Student: The target is a DUF2283 domain-containing protein from Anaerobutyricum hallii: MIQVKNYSYYYDKKYDDLLITFNARIPTYSDEVHNNIYLIYSEEDDSVIGTQIMYFKKRSLETLKKYLPRFLFDTVEELKLEVE

The starting antibody Fv is: VH: EVQLQESGPSLVKPSQTLSLTCSVTGDSITNRPNSWIRKFPGNKLEYMGYIVFENVIFYHPSLKSRISITRDTSKNQYYLQLNSVTTEDTATYYCARRPLSYWGQGTSVTVSS VL: DIVLTQSPATLSVTPGDSVSLSCRASQSVGNRLHWYQQKSHESPRLLIKYAKTLASGIPSRFSGSGSGTDFTLSINSVETEDFGMYFCQQNYNSSRTFGGGTKLEIK

Predicted structure:
């Protein structure tokens, strides 16, 4: 069985700003859950479809785990090692 | 079709805990904001808070010390607890989803001796 | 905290009149302002989302305008079923504040 990742990410190295979206072609809104950490919601059904994290590399994994749901945190943990 | 239904006591004594249940049918409560809102006798609405995940919860600052919103995804239900109620907590309580497209019918709660 | 001030508090009109209801925010909320109607003994009903977008099933005599801090709900040719309470609500920050409401009543 083949698992297919269905998320996109963008990391702005200049501002240390990470954006993750699981459904990139629909209207969205965001909500700040902690200072400069946002959850992204679908306008169509209010489901959580991503996150935006400002000052991404400066934040500890402990802080990110506290404010992100498991599926987003797992993705963020992986990306923290990969983006430079 | 999504439907929300509030249930719980209609009368609670001061200093007790108000506990309400929202039962949702027609869609899952998982991965979505599930809200509690109340309307006071003077037609003032208050957004009490919401839960999306067990670690993603908002409480209105005026209620933060005494409110708890929880859920049981296996029953497709979410819950309100409001501790230490006073007569000022007398209101109609609604469950609803953001952007508040679906509302329950509301349940009237009176806080009285 | 973001305060929404609705005016007038009460608006008395005759069916057929056209009316405008005001909502002013204490700071900019962009377009993240919604309008609700609540009739006696009913749950609130969403009328307008994101300042201007008519919600599904809402008659076209309702419309919304504004952005930032000043918002208007307009009803063209009020019908008898339109009497009741109207609330604005901001979804810009986590407090999700409601306005104090405008009562639309006959006469």
């Amino acid at each position: 069985m083949i698992q297919v990742k269905n998320y996109s990410y963008y990391y702005d190295k200049k501002y240390d700003d990470l954006l993750i979206t699981f459904n990139a072609r629909i209207p969205t809104y965001s909500d700040e859950v902690h200072n400069n950490i946002y959850l992204i919601y679908s306008e169509e059904d209010d489901s959580v479809i991503g996150t935006q994290i400002m000052y991404f590399k400066k934040r500890s994994l402990e802080t990110l785990k506290k404010y992100l749901p498991r599926f987003l945190f797992d993705t963020v943990e992986e990306l923290k090692l990969e983006v430079e | 079709e999504v439907q929300l239904q509030e249930s719980g006591p209609s009368l609670v004594k001061p200093s007790q805990t108000l506990s309400l249940t929202c039962s949702v049918t027609g869609d899952s409560i998982t991965n979505r904001p599930n809200s509690w809102i109340r309307k006071f006798p003077g037609n003032k609405l208050e957004y009490m808070g919401y839960i999306v995940f067990e670690n993603v919860i908002f409480y209105h600052p005026s209620l933060k010390s005494r409110i708890s919103i929880t859920r049981d995804t296996s029953k497709n239900q979410y819950y309100l607890q409001l501790n230490s109620v006073t007569t000022e907590d007398t209101a109609t309580y609604y469950c609803a989803r953001r952007p508040l497209s679906y509302w329950g019918q509301g349940t009237s709660v009176t806080v009285s001796s | 905290d973001i305060v929404l001030t609705q005016s007038p508090a009460t608006l008395s009109v005759t069916p057929g009149d056209s009316v405008s209801l005001s909502c002013r925010a204490s700071q900019s909320v962009g377009n993240r302002l919604h309008w609700y109607q609540q009739k006696s003994h009913e749950s609130p009903r969403l009328l307008i989302k994101y300042a201007k977008t008519l919600a599904s099933g809402i008659p076209s005599r309702f419309s919304g305008s504004g952005s930032g801090t000043d918002f208007t709900l307009s009803i063209n040719s009020v019908e008898t079923e339109d009497f009741g309470m109207y609330f604005c609500q901001q979804n810009y920050n986590s407090s999700r504040t409601f306005g104090g409401g405008t009562k639309l009543e006959i006469k």

Where is the site?

Tutor: It spans strand residues Y29 to V33 and L39 to S42, the acidic loop E43 to V48, and a helix-and-loop patch from K66 to F71. Target residues have no prefix; H: and L: mark the binder's heavy and light chains, each numbered sequentially. All structures and binding changes here are computed, with nothing measured.

Student: What does H:V52D do, in CDR-H2?

Tutor: The starting pose is too uncertain to assign the valine contacts. Predicted affinity is lower with aspartate, and the pose stays unsettled, so the cause is unclear.

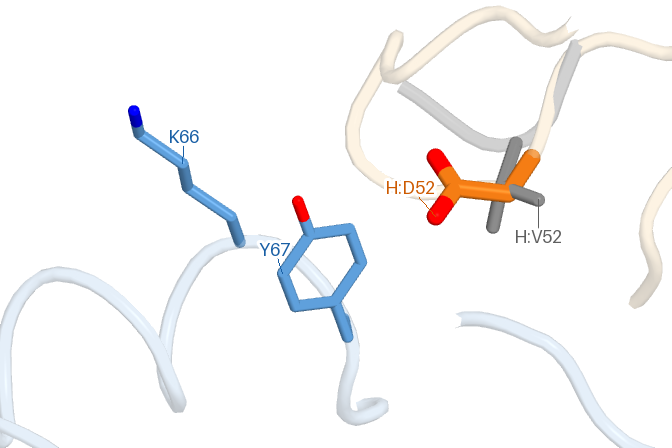
H:V52D near target K66 and Y67, with the old binder laid onto the new pose (old side chain gray, new orange, target blue). Each close-up shows one of several predicted models, with close polar atoms joined by dashes; the discussion ignores those that don't recur across predictions.

Student: And L:R96N, in CDR-L3?

Tutor: The arginine's partners are equally uncertain. This edit is expected to hurt, with no reliable pose to explain why. The start remains the incumbent, our best so far.

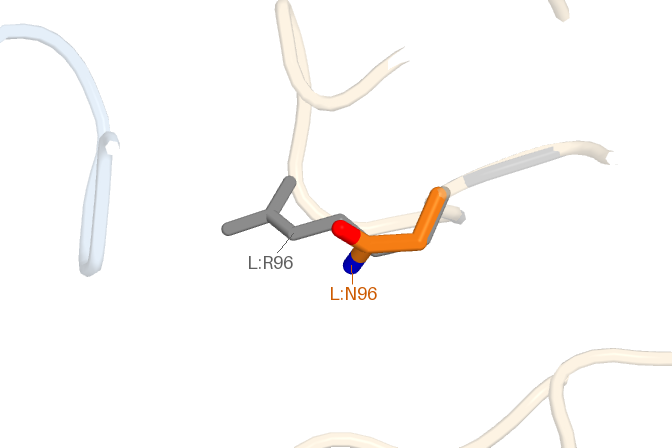
L:R96N, with the old binder laid onto the new pose and no target residue close enough to draw.

Student: What about H:P99I, in CDR-H3?

Tutor: The proline has no dependable contacts. The modelled interaction gets stronger, making this the incumbent. H:I99 forms a backbone hydrogen bond to D46, perhaps because isoleucine has the backbone NH that proline lacks.

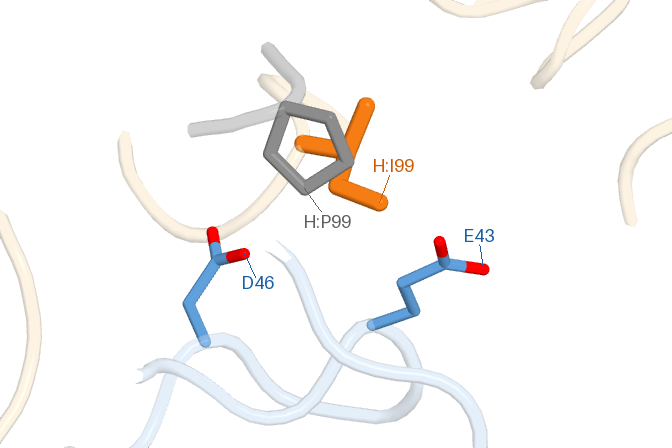
H:P99I with target E43 and D46.

Student: The next step is L:Y50F, in CDR-L2, where tyrosine rests against E43.

Tutor: Predicted affinity is much higher, and the edit stays. Phenylalanine touches Y29 as well as E43, and H:I99 reaches E43, though H:N31 loses contact with S47 and V48. Dropping the hydroxyl may let the ring settle better against Y29.

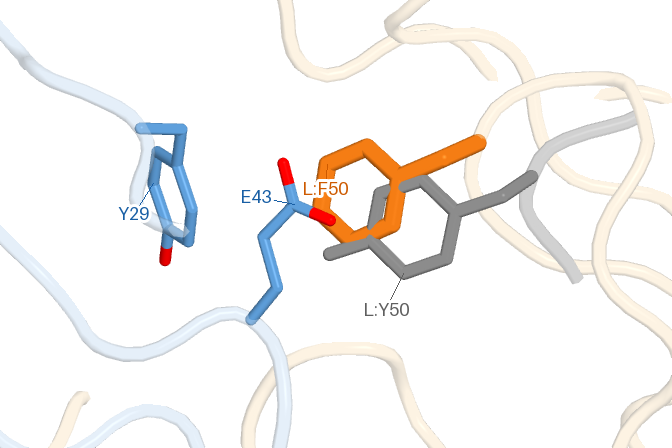
L:Y50F with target Y29 and E43.

Student: H:R32, in CDR-H1, touches D45, D46 and S47, with a salt bridge and a hydrogen bond to D45's backbone. What happens with H:R32M?

Tutor: It is predicted to stabilize the complex and is carried forward. Methionine keeps only the S47 contact, so the contacts don't explain the gain.

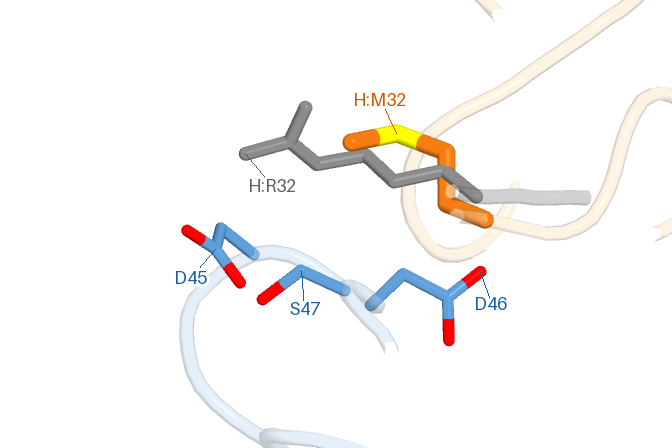
H:R32M with target D45, D46 and S47.

Student: Now H:F53L and H:N55W together, in CDR-H2. The phenylalanine contacts L39, V48, P69 and F71; the asparagine hydrogen-bonds to the backbone of K66 and L68.

Tutor: The pair is expected to help and joins the incumbent. Leucine lies against Y67, L68 and P69, and tryptophan against K66 and Y67. H:N31 gains P69 and F71, while H:V56 trades L39 for Y67. Better nonpolar coverage of this patch is plausible, but neither edit can be credited alone.

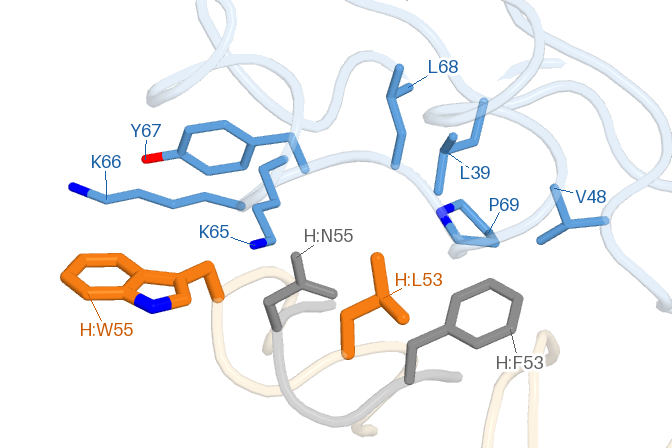
H:F53L and H:N55W with target L39, V48 and K65 to P69.

Student: H:V52 only grazes L39, Y41 and V48. How does H:V52A fare?

Tutor: The modelled interaction gets much weaker. Alanine just brushes Y41. H:V56 regains L39, but H:N31 loses F71 and H:L53 loses Y67. Valine's branched, nonpolar bulk may brace its neighbours, which would also fit the aspartate result.

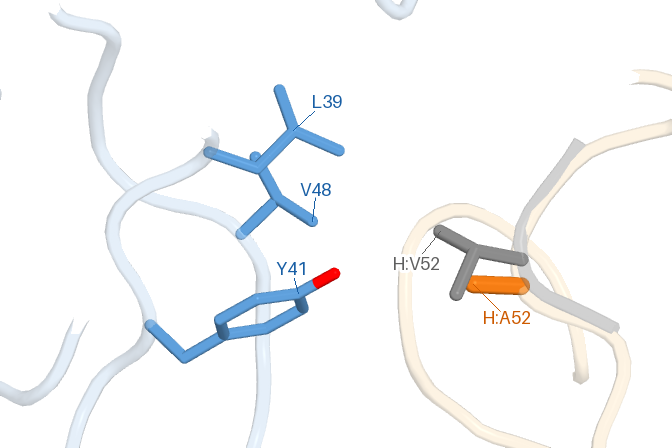
H:V52A with target L39, Y41 and V48.

Student: What of H:M32H, where methionine meets S47?

Tutor: Expect it to hurt considerably. Histidine still touches S47, but H:R98 loses its salt bridge and hydrogen bond to D45, and H:N31 loses P69. A rigid ring may disturb neighbours that a flexible chain accommodates.

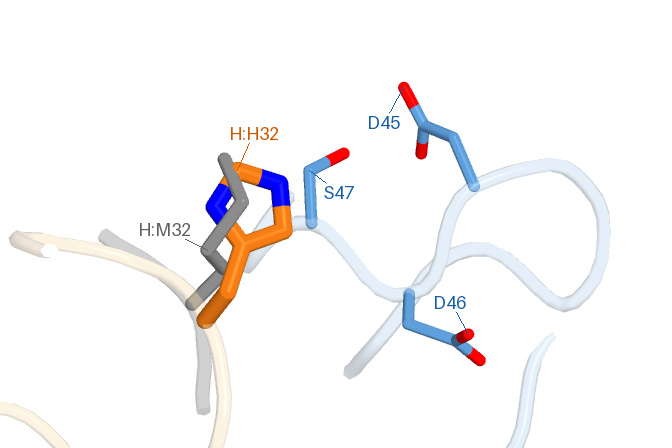
H:M32H with target D45, D46 and S47.

Student: And L:Y92L, in CDR-L3? The tyrosine skims D31.

Tutor: Predicted affinity is essentially unchanged, so the incumbent stands. Leucine skims D31 too, suggesting that the ring adds little.

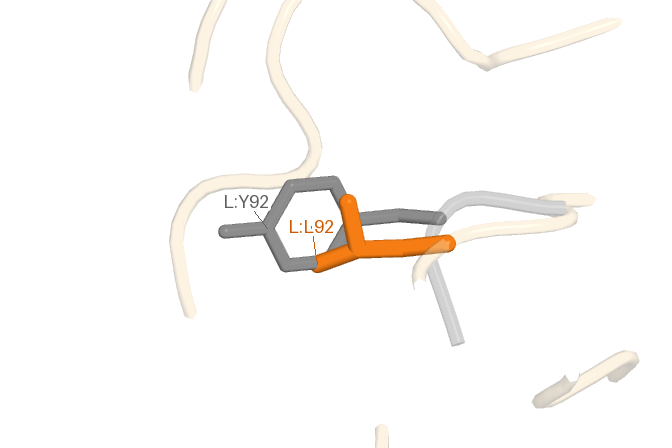
L:Y92L, with no target residue close enough to draw.

Student: H:Y50, in CDR-H2, also makes glancing contact with D31. What does H:Y50L do?

Tutor: It is predicted to destabilize the complex substantially. Leucine has no consistent target contact. So faint a lost contact hardly explains this; the tyrosine may support the binder's own loops.

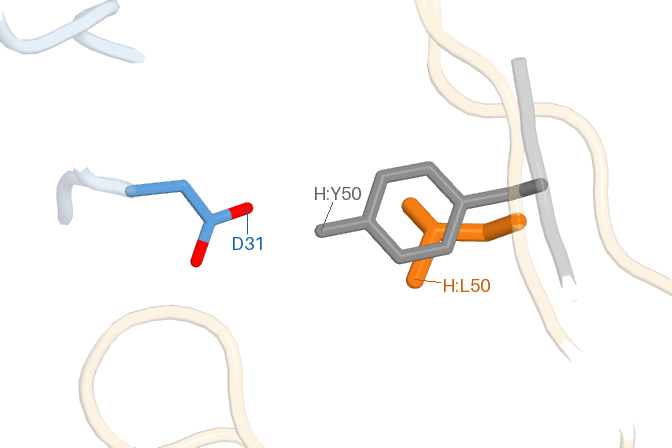
H:Y50L with target D31.

Student: Then H:F58V, at a CDR-H2 position with no lasting target contact?

Tutor: The modelled interaction is about level, and the edit is dropped. Valine also stays clear of the target, which likely explains the tolerance. Elsewhere, L:K49 gains a hydrogen bond to E43's backbone.

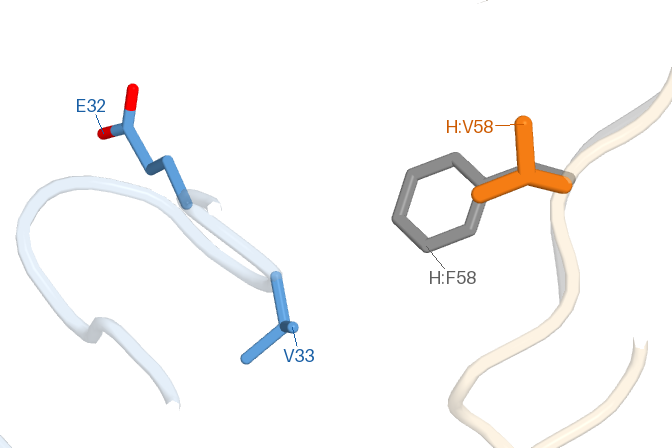
H:F58V with target E32 and V33.

Student: How about L:F50E, replacing the ring against Y29 and E43?

Tutor: Predicted affinity is lower. Glutamate loses Y29 and sits against E43, where like charges probably repel. L:R32 loses its bonds to S30 and D31, and H:I99 shifts from E43 to E44 and D45.

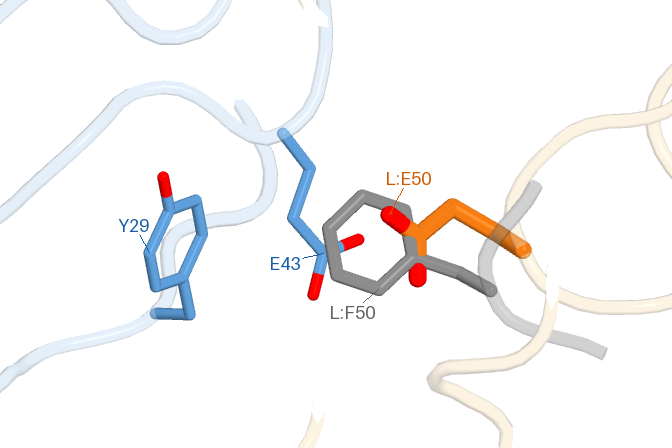
L:F50E with target Y29 and E43.

Student: Suppose L:F50V comes with L:R96S. Besides that same ring, this replaces an arginine salt-bridged to D31.

Tutor: Together they are expected to hurt badly. Valine only brushes E43, and serine holds no stable contact. L:R32 abandons S30 and D31 for a salt bridge with E43, and H:R98 loses its hydrogen bond to D45. Lost aromatic packing and charge pairing could both matter, but this step cannot separate them.

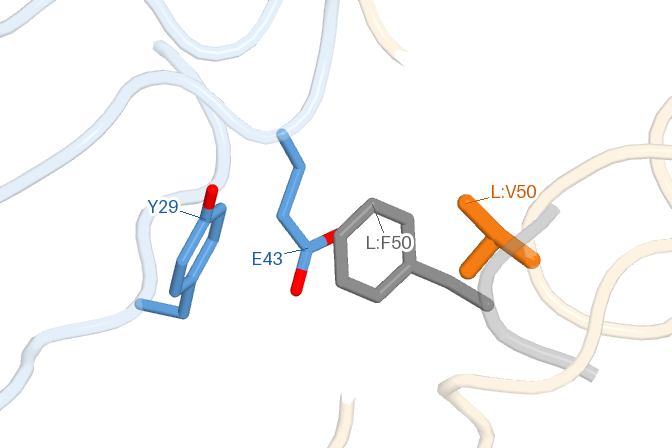
L:F50V with target Y29 and E43.

Student: L:K49, in the framework, hydrogen-bonds to E44's backbone. What about L:K49R?

Tutor: No real change is predicted, so lysine stays. Arginine bonds to E43's backbone instead, apparently an equivalent job.

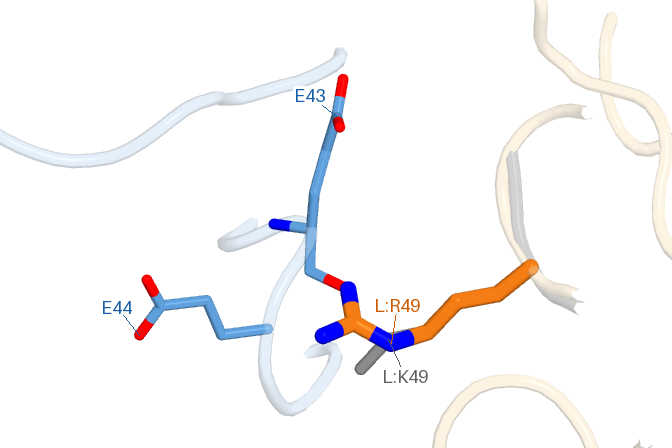
L:K49R with target E43 and E44.

Student: And H:L53Q, where leucine lies against Y67, L68 and P69?

Tutor: The modelled interaction becomes far weaker. Glutamine hydrogen-bonds to the backbone of K66 and Y67, but retains packing only with P69. H:N31 loses P69, while H:V56 regains L39. The new bonds probably cannot repay putting a polar group on this hydrophobic patch.

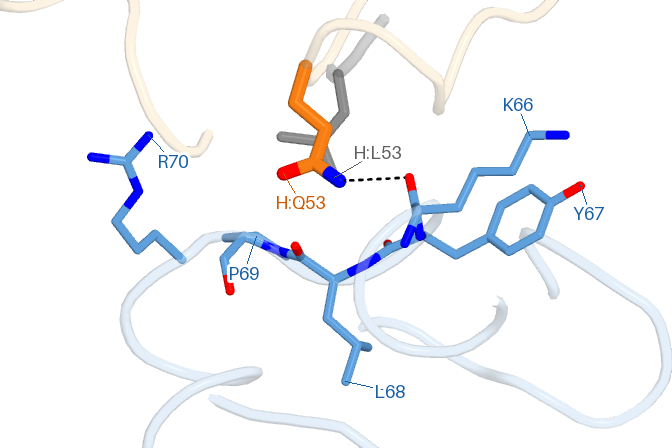
H:L53Q with target K66 to R70.

Student: Which design comes out best?

Tutor: The one carrying H:R32M, H:F53L, H:N55W, H:P99I and L:Y50F. Its interface is confidently modelled, and its predicted affinity is far higher than the start's: VH: EVQLQESGPSLVKPSQTLSLTCSVTGDSITNMPNSWIRKFPGNKLEYMGYIVLEWVIFYHPSLKSRISITRDTSKNQYYLQLNSVTTEDTATYYCARRILSYWGQGTSVTVSS VL: DIVLTQSPATLSVTPGDSVSLSCRASQSVGNRLHWYQQKSHESPRLLIKFAKTLASGIPSRFSGSGSGTDFTLSINSVETEDFGMYFCQQNYNSSRTFGGGTKLEIK

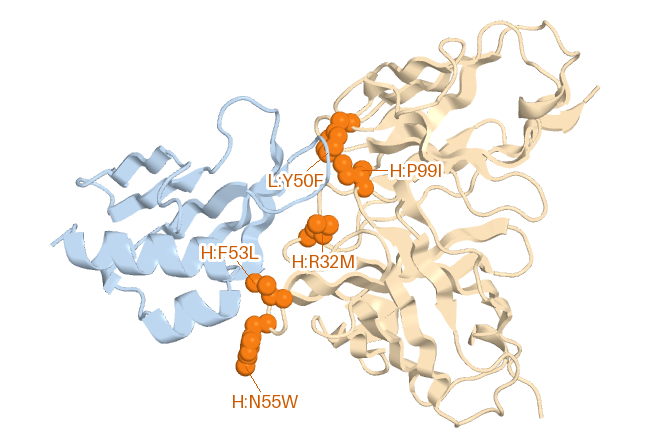
The final complex, with the target pale blue, the binder pale orange and side chains that differ from the start as orange spheres.

Student: So what does this target want?

Tutor: The predictions favor nonpolar coverage of K66 to P69, supplied by H:L53, H:W55 and H:V56, with H:N31 against P69 and F71. They favor phenylalanine at L:50 against Y29 and E43, methionine at H:32 beside S47, and isoleucine at H:99, backbone-bonded to D46. Arginines meet the acids: H:R98 pairs with D45, and L:R32 and L:R96 with D31.

Keep H:V52 and H:Y50 despite their faint contacts; L:92, H:58 and L:49 look more forgiving. The predictions argue against an acid beside E43, glutamine at H:53, histidine at H:32 and giving up L:R96.